Designing a minibinder for a putative pterin-4-alpha-carbinolamine dehydratase

A lone phenylalanine stands out among the strand residues of this binding site, an aromatic ring in mostly small or polar company. The target is a putative pterin-4-alpha-carbinolamine dehydratase from Candidatus Peregrinibacteria, and the binder is an 87-residue protein with three helices.

Target sequence: MDDLSKKKCKPCEGGVAAMTPEAVEAMLREVKDWKTDIAATTIAKTFQFGDFQDAIVFTNKVARIAEEENHHPDIFIHKYRNVTISLNTHAIGGLSENDFIMAAKIDGLVERPEIMMV

Starting binder: NSPLLRGQIRELLEILAELEEERARAVEAAEEPDVELFLIGKNQERIRRILEAGDDDTDVARIRRILRLQREQLRRIEREQEERRRQ

Predicted structure:
């Protein structure tokens, strides 16, 4: 599997089938600690930070990636220092490669600690 | 929609309400945010919207199966939370 974090999200229109549960499970192995629901229609991961400011900095970095890729997650900040990122592709009612491209790019934000100190 | 379908939707909404309460208790019992519980919540929100819309083509059999599996999932989470408290 190629490095997902280097790929670009592509426009996804209705009429393209959502990924099968089997394909979703295979793609989950290519991202770190993301989970899916029973129907394999959404993936999510919670990131925990040292304080509220770091959680907000992370959230803004996710927002930049989302705008660049034109693929927007749900972002939930809770218990002040936890951020849950939720991804799906609404046009197809499930998951697409774009969701996993985003997950991989978001994982990259926390794998370089000096970036998270801003 | 038919009286039978409306009755099935009503029954499924009652089951869903029970599962929403079970999830809420598990969320309160969790010491850390739990992504699995979060995903259950997203699924419950989707199912509630579908049932409340009440379209004639609502797939009640599929929803019933999903809710059965979700109950099993919540019971496992509860057991895992109880085991963690004993450690």
């Amino acid at each position: 599997m190629d490095d997902l974090s280097k790929k670009k999200c592509k426009p996804c229109e209705g009429g393209v089938a959502a990924m099968t549960p089997e394909a979703v499970e295979a793609m989950l192995r290519e991202v770190k600690d993301w989970k899916t629901d029973i129907a394999a229609t959404t993936i999510a991961k919670t990131f925990q930070f040292g304080d509220f400011q770091d959680a907000i900095v992370f959230t803004n970095k996710v927002a930049r990636i989302a705008e660049e890729e034109n693929h927007h997650p749900d972002i939930f900040i809770h218990k002040y220092r936890n951020v849950t990122i939720s991804l799906n592709t609404h046009a197809i009612g499930g998951l697409s490669e774009n969701d996993f491209i985003m997950a991989a790019k978001i994982d990259g934000l926390v794998e370089r600690p000096e970036i998270m100190m801003v | 929609n038919s009286p039978l379908l409306r009755g099935q939707i009503r029954e499924l909404l009652e089951i869903l309400a029970e599962l929403e309460e079970e999830r809420a208790r598990a969320v309160e019992a969790a010491e850390e945010p739990d992504v699995e519980l979060f995903l259950i919540g997203k699924n419950q929100e989707r199912i509630r919207r579908i049932l409340e819309a009440g379209d004639d083509d609502t797939d009640v059999a599929r929803i019933r199966r999903i809710l059965r599996l979700q109950r099993e999932q919540l019971r496992r989470i509860e057991r895992e939370q109880e085991e963690r408290r004993r450690q």

At the start, the binder's second helix lays Phe38 against that ring, target Phe76, and against target Ala44, Thr84 and Ser86. Binder Val35 and Leu39 also meet target Ala44, while binder Lys42 forms a salt bridge with target Asp74.

Each mutant is made from the best binder so far, called the parent. All structures and binding changes here are computed rather than measured, and reflect how a structure prediction model rates each interface.

The first mutant has glycine in place of Glu31, leucine in place of Phe38 and arginine in place of Gln70. Predicted binding is far weaker, and the model cannot place the binder reliably. Glu31 and Gln70 only graze the target in the parent, so losing the well-packed ring is a plausible cause, though the mutations are not separated.

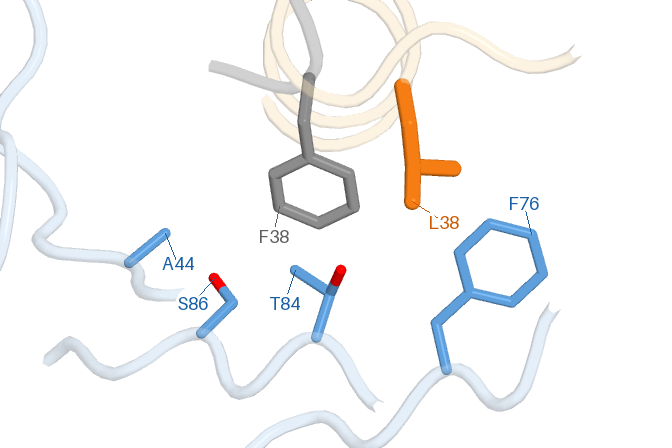
Leucine in place of Phe38 near target Ala44, Phe76, Thr84 and Ser86, with the old side chain gray, the new one orange and target residues blue. Here and below, any dashes link polar atoms that lie close in one sampled model; only those that persist from model to model count as bonds in the text.

With arginine in place of Glu21, tyrosine in place of Ala24 and proline in place of Phe38, predicted affinity falls sharply. No dependable complex emerges. The first two positions have no lasting target contact in the parent, whereas proline removes the ring and may also distort the second helix.

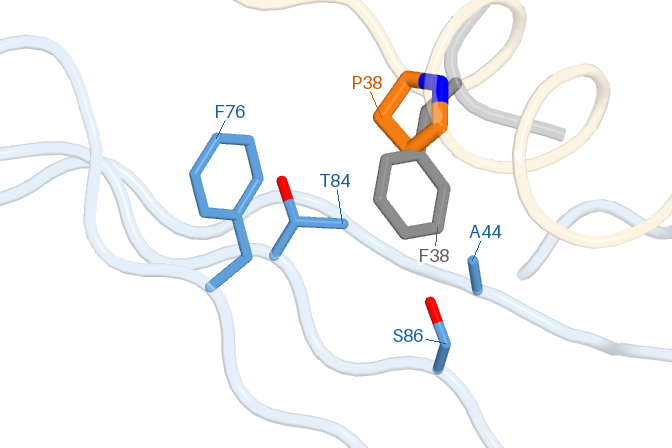
Proline in place of Phe38, beside target Ala44, Phe76, Thr84 and Ser86.

Next come valine in place of Glu32, alanine in place of Pro33 and arginine in place of Leu39. This mutant is far less likely to bind, by the model, and its position is uncertain. In the parent, Glu32 hydrogen-bonds to target Gln48, Pro33 rests on target His78 and Asn82, and Leu39 nestles among target Lys35, Thr36, Asp37, Thr42 and Ala44. Disturbing any of these could matter.

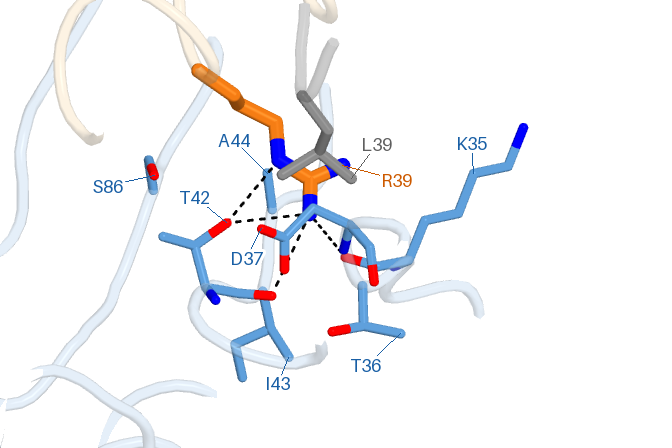
Arginine in place of Leu39, with target residues including Lys35, Asp37, Thr42 and Ala44.

With alanine in place of Arg25, asparagine in place of Gln44 and arginine in place of Glu78, predicted affinity rises. These positions, one on each helix, make no steady target contact before or after, and binder Glu32 even loses its hydrogen bond to target Gln48. The contacts do not explain the gain. This mutant becomes the parent.

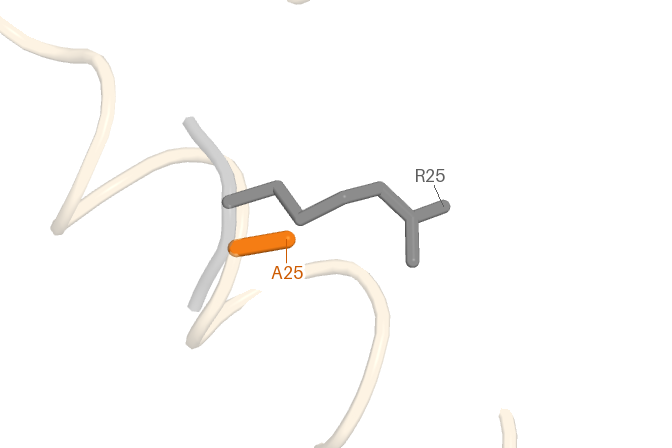
Alanine in place of Arg25, with no target residue near enough to draw.

Leucine in place of Asn43 makes predicted binding stronger. On the second helix, the asparagine only brushes target Asp37, Ala39 and Thr41, while leucine packs against the first two. Its nonpolar side chain probably fits this loop more snugly. The bond from binder Glu32 to target Gln48 also returns, and Leu43 is carried forward in the new parent.

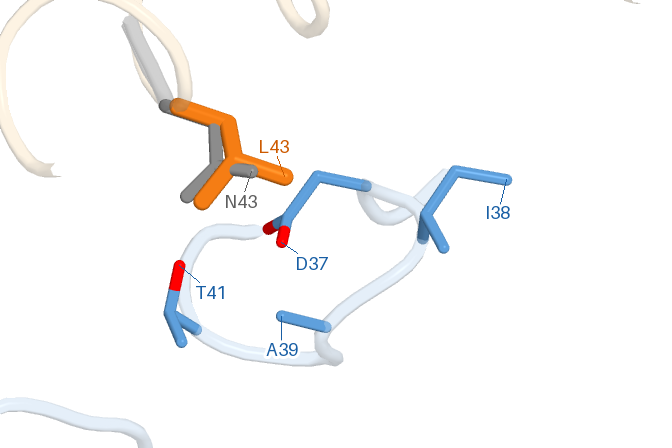
Leucine in place of Asn43, beside target Asp37, Ile38, Ala39 and Thr41.

A mutant with tyrosine in place of Phe38, isoleucine in place of Leu43 and glutamate in place of Arg46 is much less likely to bind, by the model. Tyrosine keeps the ring's packing, reaches target Phe76 as the current parent does not, and hydrogen-bonds to target Ser86. But isoleucine hardly meets the loop, and glutamate loses the arginine's hydrogen bond to the backbone of target Gly93. Those losses may outweigh the new bond, or the hydroxyl may itself be costly.

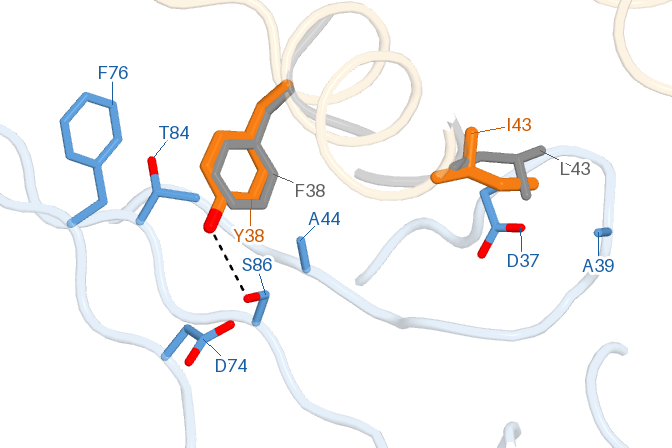
Tyrosine in place of Phe38 and isoleucine in place of Leu43, with target residues including Asp37, Ala39, Phe76 and Ser86.

Asparagine in place of Gln8, serine in place of Leu43 and aspartate in place of Arg62 leave predicted affinity about the same. Serine only skims target Asp37, position 62 loses a faint touch on target Ala39, and the bond to target Gly93 disappears. Binder Ile66, however, now packs against target Ile38, which may compensate. Leucine is evidently replaceable in this combination, but the parent stays.

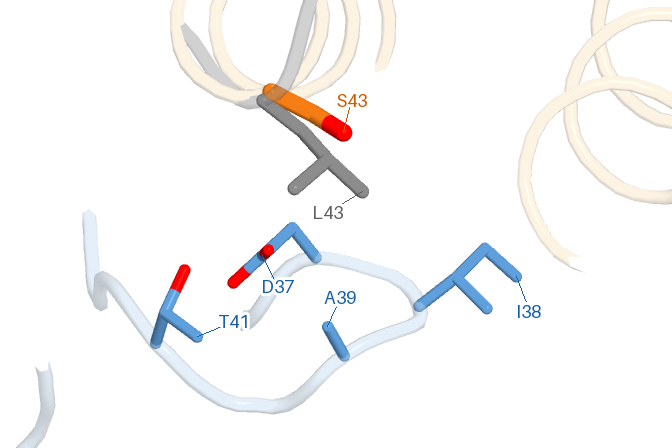
Serine in place of Leu43, near target Asp37, Ile38, Ala39 and Thr41.

With phenylalanine in place of Leu43, predicted binding is far weaker. The ring still finds the loop, but lies against target Ile38 and Ala39 instead of Asp37 and Ala39. Being hydrophobic is not enough here, and a large, rigid ring probably has an unsuitable shape.

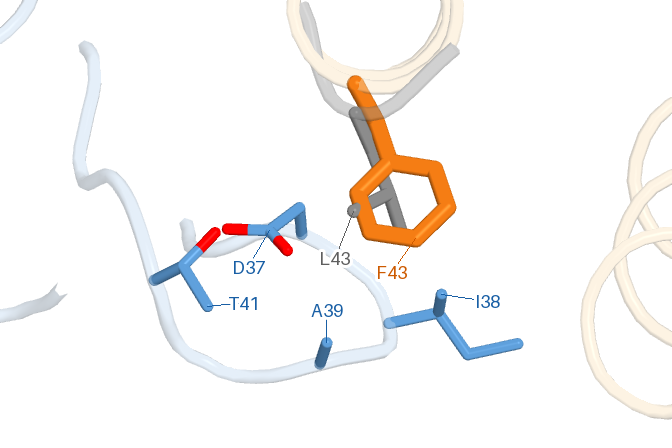
Phenylalanine in place of Leu43, alongside target Asp37, Ile38, Ala39 and Thr41.

Lysine in place of Leu39 makes predicted affinity fall steeply. The model no longer settles on a bound arrangement. This single mutation isolates position 39, where leucine fits between the target's Lys35 to Asp37 stretch and its Thr42 and Ala44. Lysine would presumably bury a charge there while losing the branched shape.

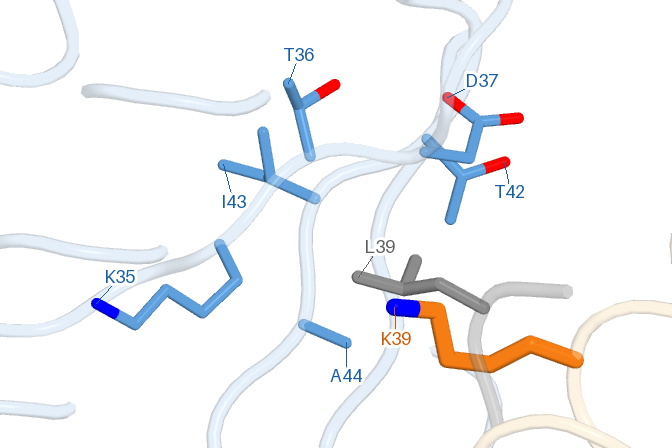
Lysine in place of Leu39, among target Lys35, Thr36, Asp37, Thr42, Ile43 and Ala44.

Another mutant combines lysine in place of Glu32, methionine in place of Leu39 and isoleucine in place of Leu43. By the model it is far less likely to bind, and it has no trustworthy placement. Both leucine replacements stay nonpolar but change shape, while lysine reverses the charge facing target Gln48. Their shares of the loss are unknown.

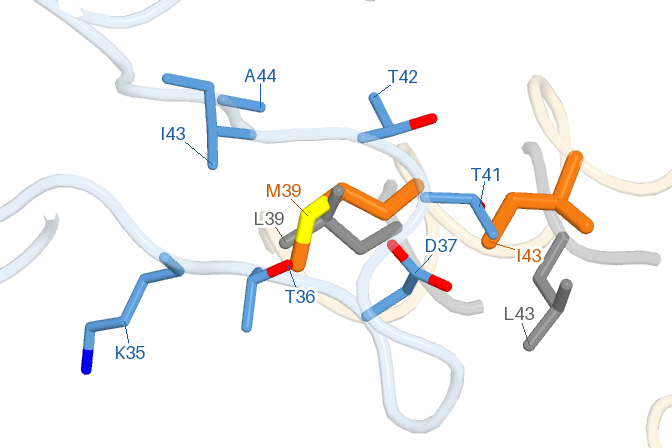
Methionine in place of Leu39 and isoleucine in place of Leu43, with target residues including Lys35, Asp37, Thr41 and Ala44.

With histidine in place of Leu43, predicted affinity falls. Histidine packs against the same target residues as leucine, Asp37 and Ala39, so contacts alone give no reason. Alongside the larger drop with phenylalanine, it suggests that rings sit poorly here.

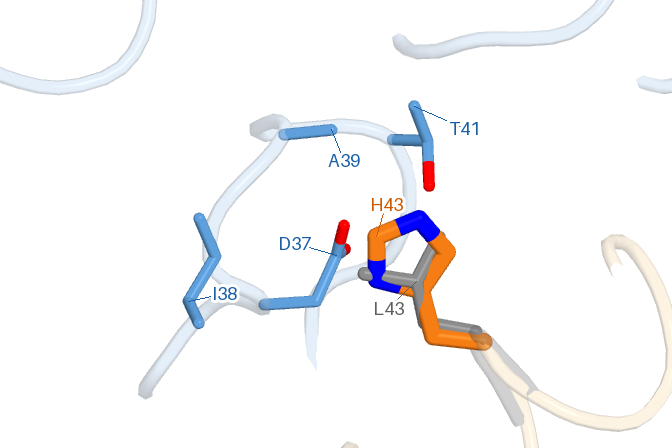
Histidine in place of Leu43, next to target Asp37, Ile38, Ala39 and Thr41.

Phenylalanine in place of Ala26 leaves predicted binding essentially unchanged. Neither side chain at this first-helix position engages the target. Binder Gln70 gains packing against target Ile38 without evident benefit, and the mutation is not kept.

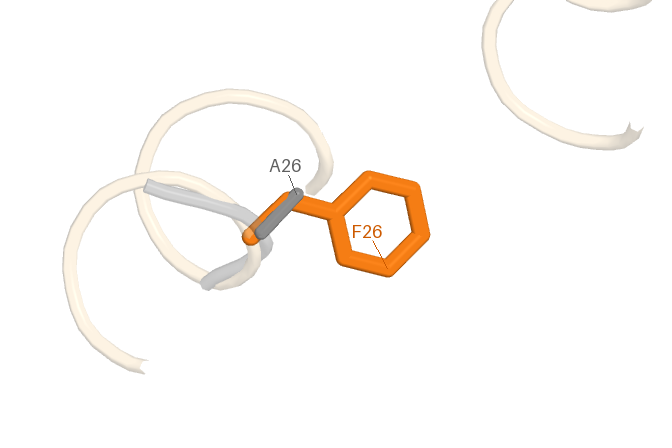
Phenylalanine in place of Ala26, with no target residue within drawing distance.

With histidine in place of Glu32, glutamate in place of Leu39 and arginine in place of Leu43, predicted binding is much weaker. The model cannot say where this binder sits. Two packing leucines become charged, and glutamate near target Asp37 could be repelled, although the altered partner for target Gln48 may also contribute.

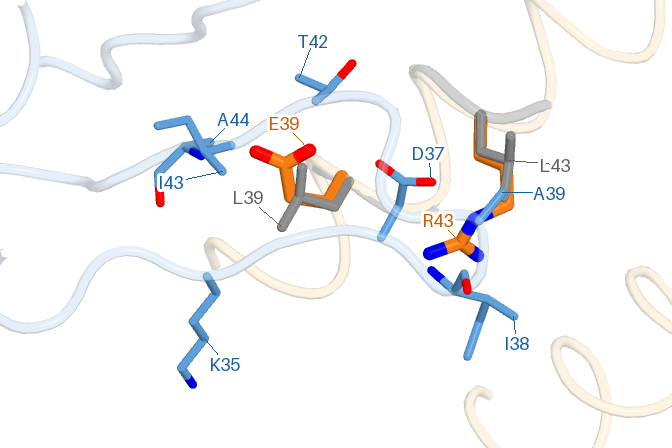
Glutamate in place of Leu39 and arginine in place of Leu43, overlaid on the parent's pose near target Lys35, Asp37, Ala39 and Ala44.

A mutant with glutamine in place of Glu31 is about as likely to bind as the parent, by the model. Both loop side chains just brush target Lys79, so the negative charge seems to add little. The parent is retained.

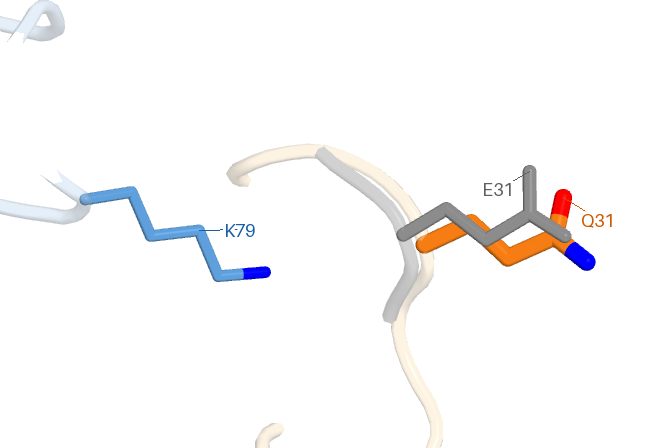
Glutamine in place of Glu31, beside target Lys79.

Histidine in place of Phe38, tyrosine in place of Leu39 and isoleucine in place of Leu69 bring a large fall in predicted affinity. No convincing pose remains. Histidine offers the strands a more polar ring, tyrosine may crowd the space leucine fills, and isoleucine reshapes the third helix's contact with target Ile38. Any could be responsible.

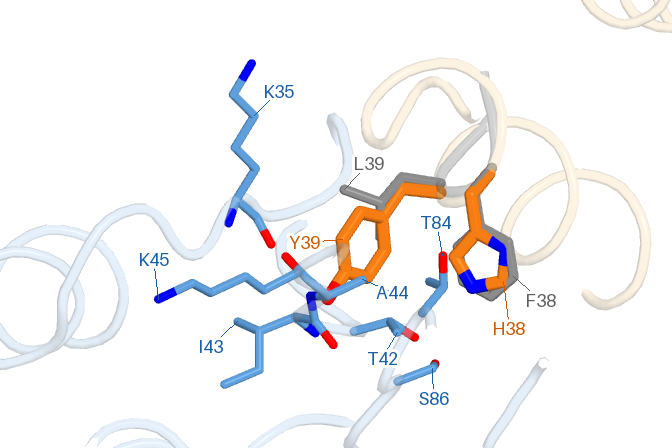
Tyrosine in place of Leu39 and histidine in place of Phe38, overlaid on the parent's pose near target Lys35, Ala44, Thr84 and Ser86.

With leucine in place of Glu36, aspartate in place of Phe38 and methionine in place of Lys42, predicted binding is far weaker. The bound geometry is unresolved. Glu36 has only a glancing contact with target Lys35 in the parent. Methionine, though, cannot form the salt bridge to target Asp74, and aspartate trades the ring for a negative charge near that same acid, a probably unfavorable combination.

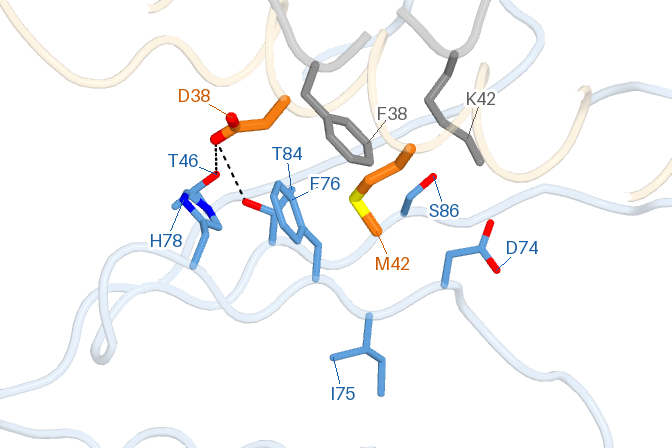
Aspartate in place of Phe38 and methionine in place of Lys42, with target residues including Asp74, Phe76, Thr84 and Ser86.

Threonine in place of Phe38, tyrosine in place of Leu43 and methionine in place of Leu69 give a mutant much less likely to bind, by the model. Its contacts are too uncertain to read. Threonine would cover less of the strands, and tyrosine puts a ring where others fare badly. Methionine's effect beside target Ile38 cannot be separated out.

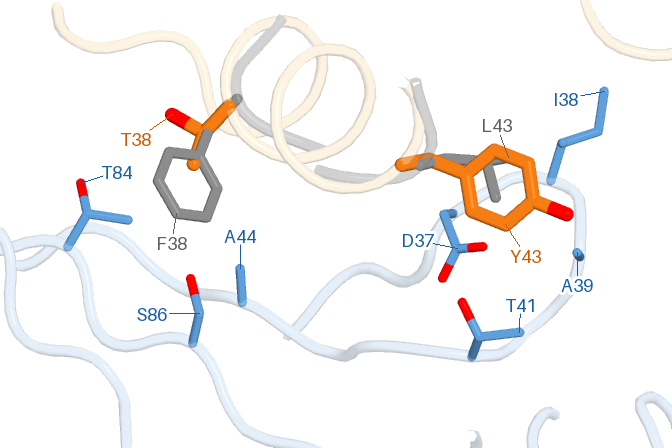
Tyrosine in place of Leu43 and threonine in place of Phe38, with target residues including Asp37, Ala39, Ala44 and Ser86.

With glutamine in place of Glu36, predicted affinity holds roughly level. The light touch on target Lys35 goes, as does the bond from binder Glu32 to target Gln48, while binder Gln70 settles against target Ile38. These shifts may be minor or may cancel, and the parent stays.

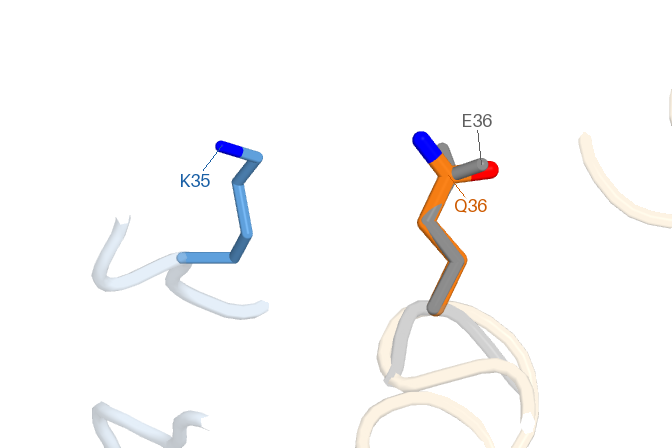
Glutamine in place of Glu36, near target Lys35.

The best design overall has alanine in place of Arg25, leucine in place of Asn43, asparagine in place of Gln44 and arginine in place of Glu78. Its predicted binding is far stronger than the starting binder's, and its interface is modelled with confidence.

Final binder: NSPLLRGQIRELLEILAELEEERAAAVEAAEEPDVELFLIGKLNERIRRILEAGDDDTDVARIRRILRLQREQLRRIRREQEERRRQ

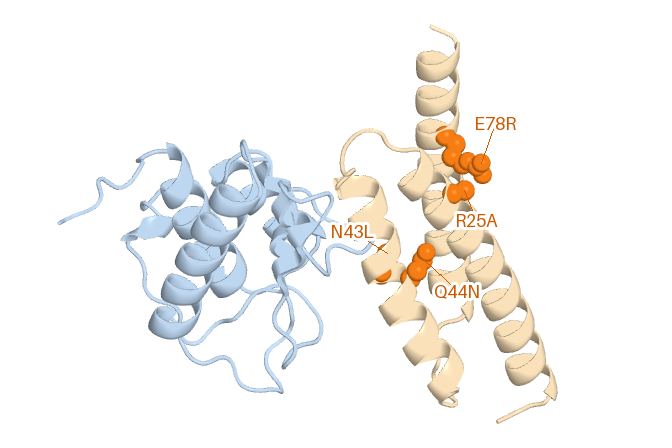
The final complex, with the target pale blue, the binder pale orange and side chains that differ from the start as orange spheres.

For this target, the predictions favor an interface carried by the binder's second helix. They favor phenylalanine at 38 over target Ala44, Thr84 and Ser86, although every replacement comes with other mutations. They favor leucine at 39, where lysine alone is very damaging. At 43, leucine against target Asp37 and Ala39 beats asparagine, histidine and phenylalanine, while serine is tolerated in one combination.

Around that core, binder Val35 packs against target Lys35 and Ala44, binder Lys42 pairs with target Asp74, and binder Arg46 bonds to the backbone of target Gly93. Binder Pro33 and Leu69 add packing at target His78 and Ile38 respectively. None of these is tested alone, so keeping nonpolar residues at 33, 35 and 69 and positive ones at 42 and 46 is simply the cautious choice. Binder positions 26, 31 and 36 each tolerate a change. The predictions argue against a charge at 39, rings at 43 and giving up the phenylalanine at 38.